Student: The target is the ferrous iron transporter FeoA-like domain-containing protein from Methanosarcinaceae.

Its sequence is: MIAENSHLSLNPSLKTTTLSSMEPKKAGKISHLETKNTGILQKLIAMGILPGMPVTLLRRSPSYLFEVDQTRYAVDREIANHIYVSY

The starting antibody Fv, with heavy (HC) and light (LC) chains each numbered sequentially, is: VH: EVQLVQSGAEVKKPGASVKVSCKASGYIFESDYFHWVRQAPGQGLEWIGGIYFVTGNTFYRRKFQGRVTMTADTSTSTVYMELSSLRSEDTAVYYCARGEYDDDELKEYWGQGTLVTVSS VL: DVQVTQSPSSLSASVGDRVTITCRSSQSLNDEYLVNGLSWYLHKPGKAPQLLIYEVSNRASGVPDRFSGSGSGTDFTLTISSLQPEDFATYYCQQSIKSPTTFGQGTKVEIK

Predicted structure:
């Protein structure tokens, strides 16, 4: 299901950006996850990073610190580029 | 710069409700999270719950679920905590707190505390 | 819920002493991509709690460098390298990585 061109989407009419391009101290919702790497996709899903979940970006440096459902994650830019948010 | 100013002390009877306010000065970011902590006499600190100011999303400790409501008023930069069905063990000093990242540094601000006394 | 338990519950020390307070969580706080939200607070009667250390080892703004934090997994430590008169207080650890946020029971540091 999530093998090659995996894509999880909440609503295609929403305007989106990557978490990596999100302005710090902003809140939004996860719109979809997009990566050809099924390992990364499975990890994000398993951690509860799913379409429709509220997300808050706290800082970009030294890593992207963001919060979903009171859980904080620190990821590099590569991972942040796979998480799409709307706000 | 940032100050959190809480409403004054309250005396309540068992079964009543109390609503404590926490007014923030300064700019409030969309990521800003306010939470409430209490300390009963002779006890340690106890987390009650929190609210994301802009979105209004709330999270409550299970023991308070059903008795606590947290709200935010963006026009007055104020968060509220309402606790209903008060019992004598709810007598405590209630604090609001706000965390924010300034660059890579976490800054945390606390209100002065509000004494709520529940007595017959 | 994740419990955090402090040791000791109280201690007596003199100005200049090295003080160590430990915090043990009922579950490991390590996880890939998860920030370890283990914090330390100072609390004096009549005053609001003051954040000292966040994310295990980061000193909050304005906190003197005599305060340090360390640890991983289930075991965490706050160290005060040389106790000062203003450091006599009750210290709390707090975990916020797993909902709900929980505080330790506190460690009272008293003057000997």
């Amino acid at each position: 299901m999530i093998a090659e061109n995996s894509h999880l989407s909440l609503n295609p009419s929403l305007k989106t950006t990557t978490l990596s391009s999100m302005e710090p101290k902003k809140a939004g919702k996860i719109s979809h996850l997009e990566t050809k790497n099924t390992g990364i996709l499975q990890k994000l899903i398993a951690m509860g990073i799913l379409p429709g979940m509220p997300v808050t970006l706290l800082r970009r440096s030294p890593s992207y610190l963001f919060e979903v459902d009171q859980t904080r994650y620190a990821v590099d830019r590569e991972i942040a580029n796979h998480i799409y948010v709307s706000y | 710069e940032v100050q959190l100013v809480q409403s004054g002390a309250e005396v309540k009877k068992p079964g009543a409700s109390v609503k404590v306010s926490c007014k923030a000065s300064g700019y409030i970011f969309e990521s800003d999270y306010f939470h409430w902590v209490r300390q009963a006499p002779g006890q340690g600190l106890e987390w009650i719950g929190g609210i994301y100011f802009v979105t209004g999303n709330t999270f409550y400790r299970r023991k308070f679920q059903g008795r606590v409501t947290m709200t935010a008023d963006t026009s007055t930069s104020t968060v509220y905590m309402e606790l209903s069905s008060l019992r004598s063990e709810d007598t405590a000093v209630y604090y609001c707190a706000r965390g924010e990242y300034d660059d890579d540094e976490l800054k945390e601000y606390w209100g002065q505390g509000t004494l709520v006394t529940v007595s017959s | 819920d994740v419990q955090v338990t402090q040791s000791p519950s109280s201690l007596s020390a003199s100005v200049g002493d090295r003080v160590t307070i430990t915090c043990r969580s009922s579950q490991s706080l390590n996880d890939e991509y998860l920030v370890n939200g283990l914090s330390w607070y100072l609390h004096k009667p009549g005053k609001a709690p003051q954040l000292l250390i966040y994310e295990v080892s980061n000193r909050a703004s304005g906190v003197p460098d005599r305060f340090s934090g360390s640890g991983s997994g289930t075991d965490f430590t706050l160290t005060i390298s040389s106790l000062q008169p203003e450091d006599f207080a009750t210290y709390y650890c707090q975990q916020s990585i797993k909902s709900p946020t929980t505080f330790g029971q506190g460690t009272k540091v008293e003057i000997k």

Tutor: Every structure and outcome here comes from a computer prediction, and nothing is measured in a laboratory.

Student: The first design changes LC valine 35 to phenylalanine, in CDR-L1. The valine rests against target Leu65, Arg72, Tyr73 and Ala74, with a backbone hydrogen bond to Arg72. What happens?

Tutor: Predicted affinity rises sharply, making this the best design so far. Phenylalanine keeps the same partners, and its ring probably fills the site more fully. Other contacts shift: LC Tyr33 now reaches target Leu44, for example, while HC Glu30 loses its salt bridge to target Lys26.

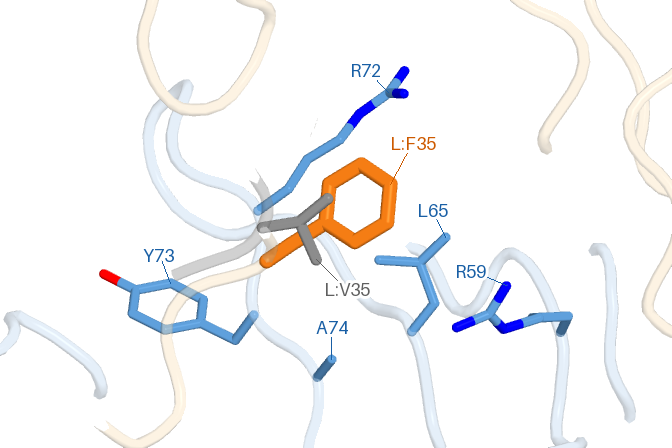
LC valine 35 (gray) to phenylalanine (orange), with target Arg59, Leu65, Arg72, Tyr73 and Ala74 in blue. Here and below, any dashes link polar atoms that lie close in one sampled model; the text counts only contacts that most of the models share.

Student: On that background, what about LC threonine 101 to tyrosine, in CDR-L3? The threonine has no lasting contact with the target.

Tutor: This raises predicted affinity, and the mutation is carried forward. The tyrosine lies against target Arg72 and hydrogen-bonds to it. Its longer side chain seems to span a gap that threonine cannot, and aromatic rings generally pair well with arginine.

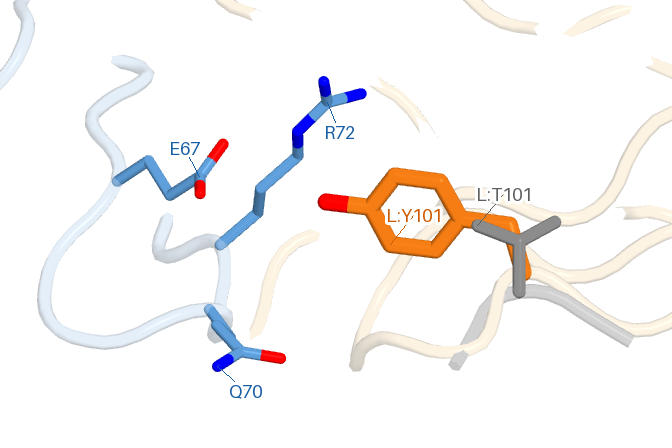
LC threonine 101 to tyrosine, with target Glu67, Gln70 and Arg72.

Student: HC Asp104, in CDR-H3, only grazes target Arg59, Ser61 and Pro62. How does aspartate 104 to glutamine fare?

Tutor: Predicted affinity is about unchanged, so aspartate stays. Glutamine hydrogen-bonds to target Ser61 and sits against Ser61 and Pro62. These contacts may merely replace equally good ones with water.

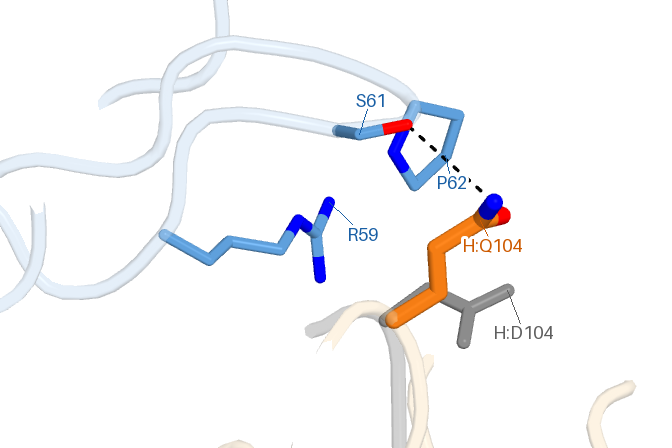
HC aspartate 104 to glutamine, beside target Arg59, Ser61 and Pro62.

Student: And HC serine 31 to aspartate, in CDR-H1? The serine touches target Lys25 and Leu58, and its backbone bonds to that of Lys25.

Tutor: Predicted affinity falls, and serine is retained. Aspartate keeps the backbone bond but loses the packing. HC Glu30 gains a salt bridge to target Lys25 while letting go of Lys26 and Ala27, and HC Phe29 comes away from Lys25. The larger, charged side chain apparently unsettles the loop by more than the salt bridge repays.

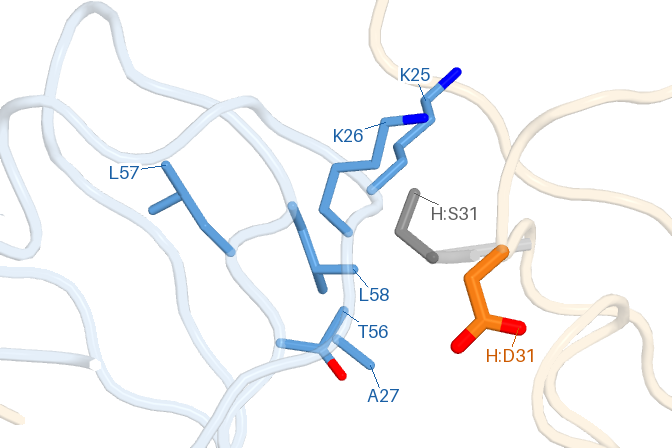
HC serine 31 to aspartate, with target Lys25 through Ala27 and Thr56 through Leu58.

Student: In CDR-L2, LC Glu55 forms a salt bridge with target Arg59. What does glutamate 55 to aspartate do?

Tutor: It brings a large fall in predicted affinity, so glutamate stays. Aspartate still forms the salt bridge, so the contacts do not explain the loss. One possibility is that a side chain shorter by one carbon reaches the arginine only with poor geometry.

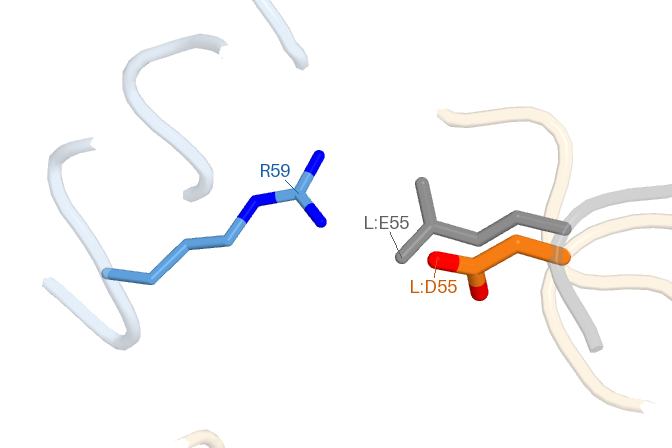
LC glutamate 55 to aspartate, with target Arg59.

Student: Back at the residue touching target Lys25 and Leu58, what about HC serine 31 to alanine?

Tutor: Predicted affinity holds level, and the best design so far keeps serine. Alanine preserves both the packing and the backbone bond to target Lys25, which suggests that the serine hydroxyl contributes little.

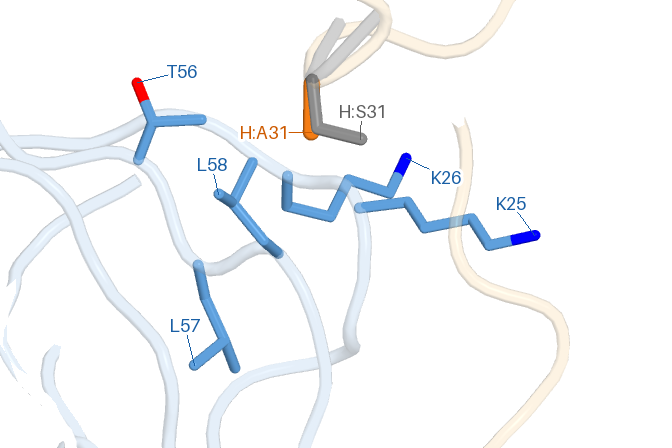
HC serine 31 to alanine, near target Lys25, Thr56 and Leu58.

Student: HC Asp103, in CDR-H3, just brushes target Arg59 and Ser61. What follows from aspartate 103 to serine?

Tutor: There is no real change in predicted affinity, and the mutation is set aside. Serine makes the same faint contact. Despite the nearby arginine, the negative charge seems dispensable here.

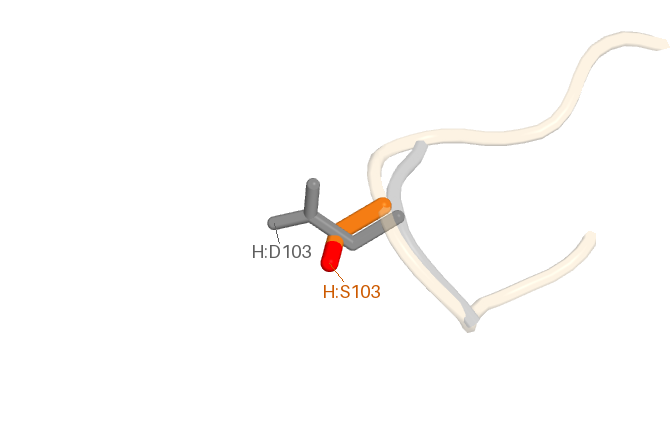
HC aspartate 103 to serine, with no target residue near enough to be drawn.

Student: Its neighbor is likewise at the fringe of target Arg59, Ser61 and Pro62. What about HC aspartate 104 to leucine?

Tutor: With leucine, predicted affinity falls, so aspartate remains. Leucine does lean on target Ser61, but it cannot hydrogen-bond through its side chain. Since glutamine is tolerated, this probably exposed position seems to prefer a polar residue, charged or not.

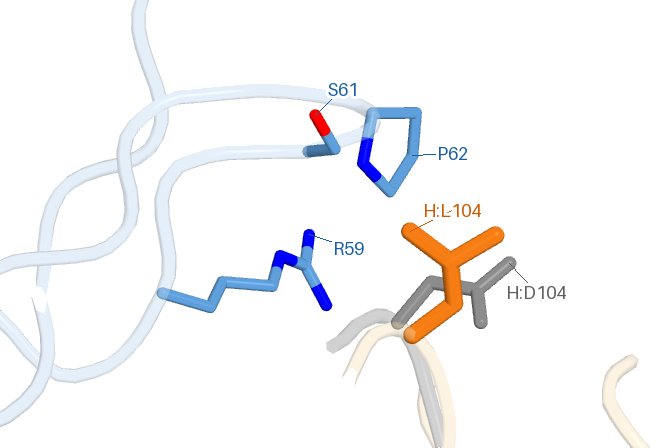
HC aspartate 104 to leucine, beside target Arg59, Ser61 and Pro62.

Student: The next design changes LC phenylalanine 35 to lysine. The phenylalanine contacts target Leu65, Arg72, Tyr73 and Ala74 and bonds to the Arg72 backbone. How does it compare?

Tutor: Predicted affinity falls steeply, and phenylalanine is kept. Lysine only skims target Ala74, and the backbone bond disappears. LC Asp31 also loses a salt bridge to target Lys43, and LC Lys98 leaves target Thr71. A positive charge is likely unwelcome in a nonpolar site bordered by arginine.

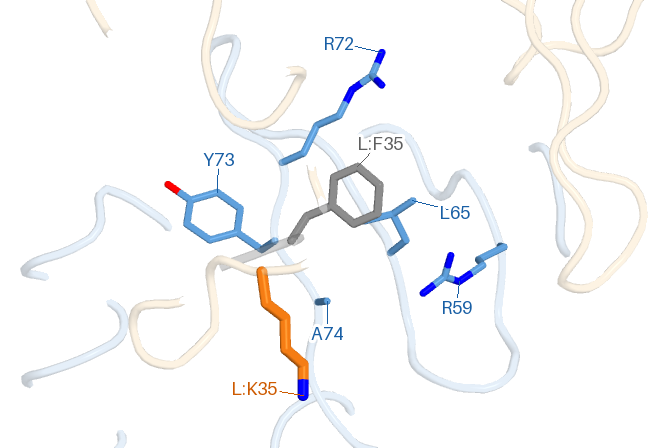
LC phenylalanine 35 to lysine, with target Arg59, Leu65, Arg72, Tyr73 and Ala74.

Student: What about HC tyrosine 33 to threonine, in CDR-H1? In the best design so far, that tyrosine makes only glancing contact with target Arg72.

Tutor: Predicted affinity rises, and this becomes the best design so far. Threonine itself hardly reaches target Glu67 and Arg72, so the benefit is probably indirect. Target Arg72 gains hydrogen bonds with LC Ser96 and loses its bond with LC Tyr101. Meanwhile, LC Ser99 loses a hydrogen bond to target Gln70, and HC Ser31 shifts from target Leu58 to Thr56. Removing the bulky ring may let the arginine settle better against CDR-L3.

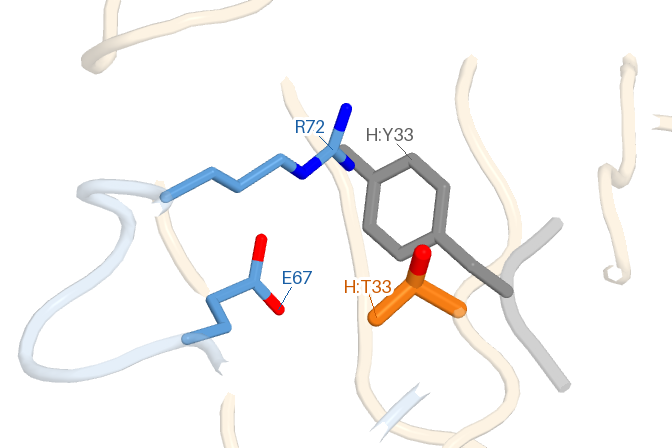
HC tyrosine 33 to threonine, with target Glu67 and Arg72.

Student: LC Tyr101 now lies against target Arg72 and hydrogen-bonds to Glu67 and the Gln70 backbone. What does tyrosine 101 to valine do?

Tutor: The result is a fall in predicted affinity, so tyrosine stays. Valine has no persistent target contact, and the bonds between LC Ser96 and target Arg72 vanish too. Like the original threonine, it appears too short to support this network.

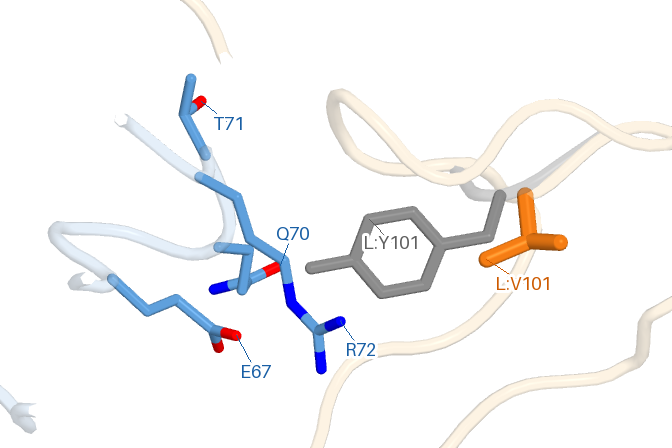
LC tyrosine 101 to valine, with target Glu67, Gln70, Thr71 and Arg72.

Student: HC Ser31 now touches target Lys25 and Thr56, still bonding to the Lys25 backbone. How does serine 31 to aspartate fare in this setting?

Tutor: Again predicted affinity falls, and the mutation is dropped. Aspartate retains a hydrogen bond to target Lys25 but loses the packing. HC Phe29 parts from Lys25, and HC Glu30 loses its backbone bond to Lys25 and its contact with target Lys26. In both backgrounds, aspartate seems to disturb its neighbors.

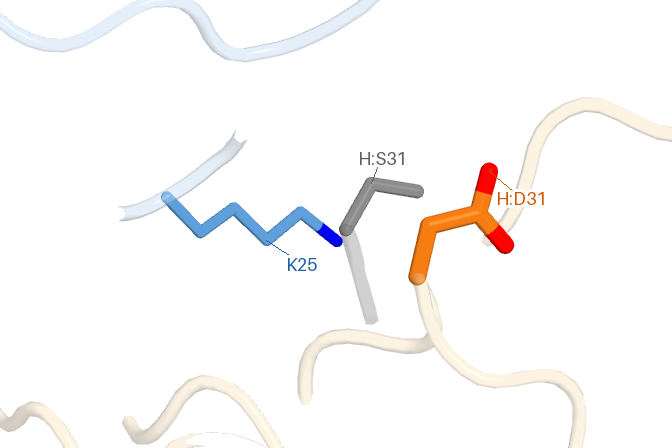
HC serine 31 to aspartate beside target Lys25, with the earlier binder superimposed on the new pose.

Student: On the other chain, LC Asp31 in CDR-L1 has a salt bridge to target Lys43. What about aspartate 31 to valine?

Tutor: Predicted affinity stays about the same, and aspartate remains. Valine makes no stable contact with the target, so that bridge seems to be worth little. LC Glu32 also pairs with target Lys43 in the best design so far and may be sufficient.

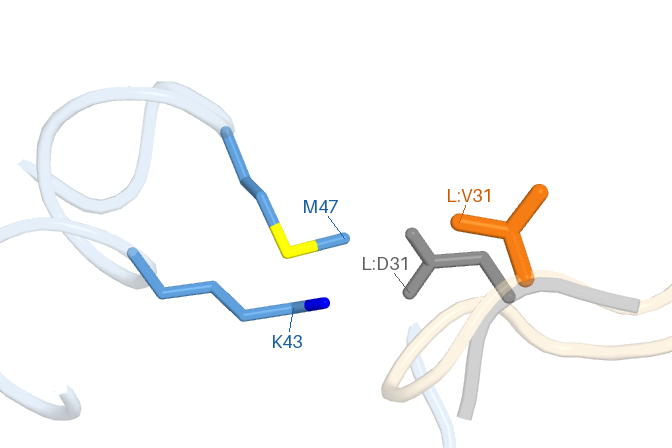
LC aspartate 31 to valine, with target Lys43 and Met47.

Student: Nearby, LC Tyr33 nestles against target Lys43, Leu44, Met47, Val75 and Ile79, with a backbone bond to Ala74. What comes of tyrosine 33 to tryptophan?

Tutor: It leaves predicted affinity essentially unchanged, so tyrosine is retained. Tryptophan keeps all those contacts and adds target Ile40. Either ring appears to cover this largely hydrophobic, largely helical patch adequately.

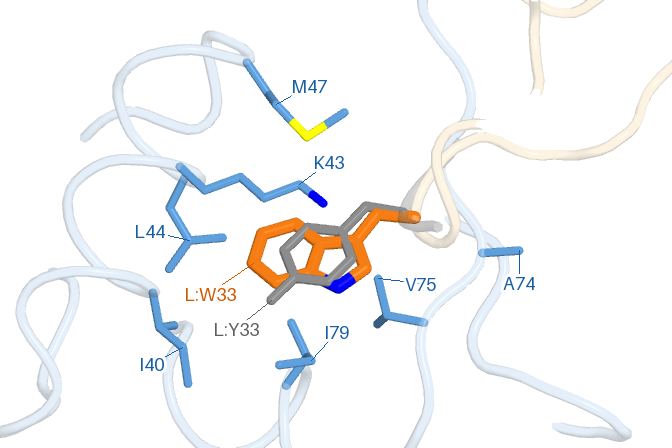
LC tyrosine 33 to tryptophan, among target Ile40, Lys43, Leu44, Met47, Ala74, Val75 and Ile79.

Student: And HC serine 31 to alanine, now that the serine rests on target Lys25 and Thr56?

Tutor: Once more predicted affinity is level, and serine stays. Alanine reproduces that packing and the backbone bond, consistent with small size mattering more than the hydroxyl.

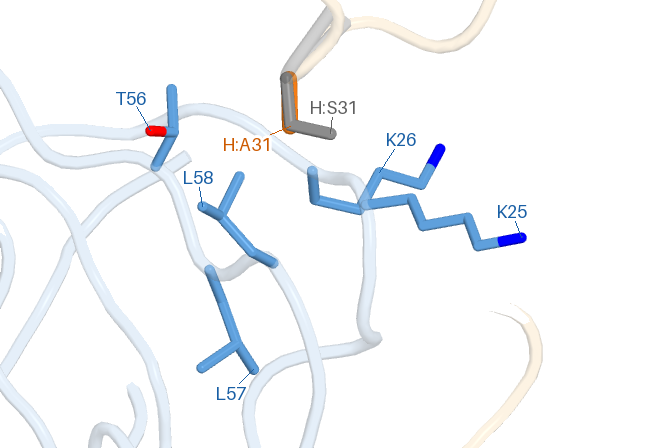
HC serine 31 to alanine, with target Lys25, Lys26 and Thr56 through Leu58.

Student: LC Ile97, in CDR-L3, bonds backbone to backbone with target Arg72. What does isoleucine 97 to leucine change?

Tutor: Predicted affinity hardly moves, and the mutation is not kept. The bond survives, as one might expect when the side chain takes no part in it. The salt bridge from LC Asp31 to target Lys43 is lost, another hint that it matters little.

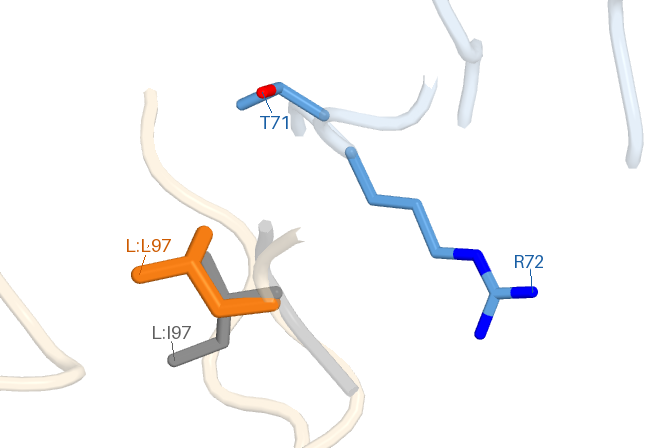
LC isoleucine 97 to leucine, with target Thr71 and Arg72.

Student: What about HC serine 31 to tryptophan, starting from the same packing on target Lys25 and Thr56 and the backbone bond to Lys25?

Tutor: Predicted affinity falls a long way, so serine remains. Tryptophan lies across target Lys25, Lys26 and Ala27, but the backbone bond is gone, and HC Glu30 loses its hold on that same stretch. The large ring probably cannot fit where serine or alanine sits and forces the loop out of position.

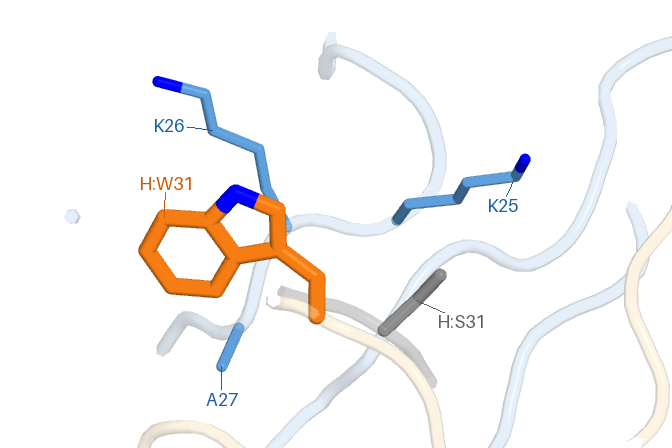
HC serine 31 to tryptophan, with target Lys25, Lys26 and Ala27 and the earlier binder superimposed on the new pose.

Student: Which design is best overall?

Tutor: The one combining LC valine 35 to phenylalanine, LC threonine 101 to tyrosine and HC tyrosine 33 to threonine. Its predicted affinity is far above that of the start, and its interface is modelled with confidence.

Its sequence is: VH: EVQLVQSGAEVKKPGASVKVSCKASGYIFESDTFHWVRQAPGQGLEWIGGIYFVTGNTFYRRKFQGRVTMTADTSTSTVYMELSSLRSEDTAVYYCARGEYDDDELKEYWGQGTLVTVSS VL: DVQVTQSPSSLSASVGDRVTITCRSSQSLNDEYLFNGLSWYLHKPGKAPQLLIYEVSNRASGVPDRFSGSGSGTDFTLTISSLQPEDFATYYCQQSIKSPYTFGQGTKVEIK

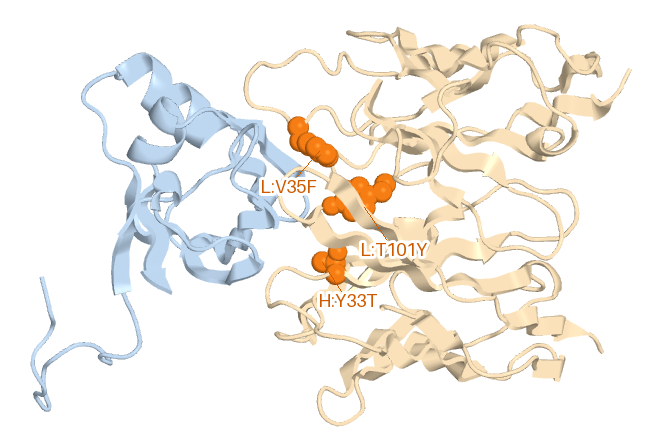
The whole final complex, with the target pale blue, the binder pale orange and side chains that differ from the start as orange spheres.

Student: So what does this target want from a binder?

Tutor: The predictions favor aromatic side chains on the light chain: phenylalanine at LC 35 against target Leu65 and Arg72 through Ala74, tyrosine at LC 101 reaching target Glu67, Gln70 and Arg72, and tyrosine or tryptophan at LC 33 on the patch around target Leu44 and Met47. They also favor the smaller threonine over tyrosine at HC 33, near target Arg72, and glutamate at LC 55 opposite target Arg59. At HC 31, a small, neutral serine or alanine preserves the loop's backbone pairing with target Lys25.

They disfavor lysine at LC 35, short branched residues at LC 101, aspartate at LC 55, aspartate or tryptophan at HC 31, and leucine at HC 104, where a polar residue does better. HC 103, LC 31 and LC 97 tolerate the mutations tried, with no gain in predicted affinity.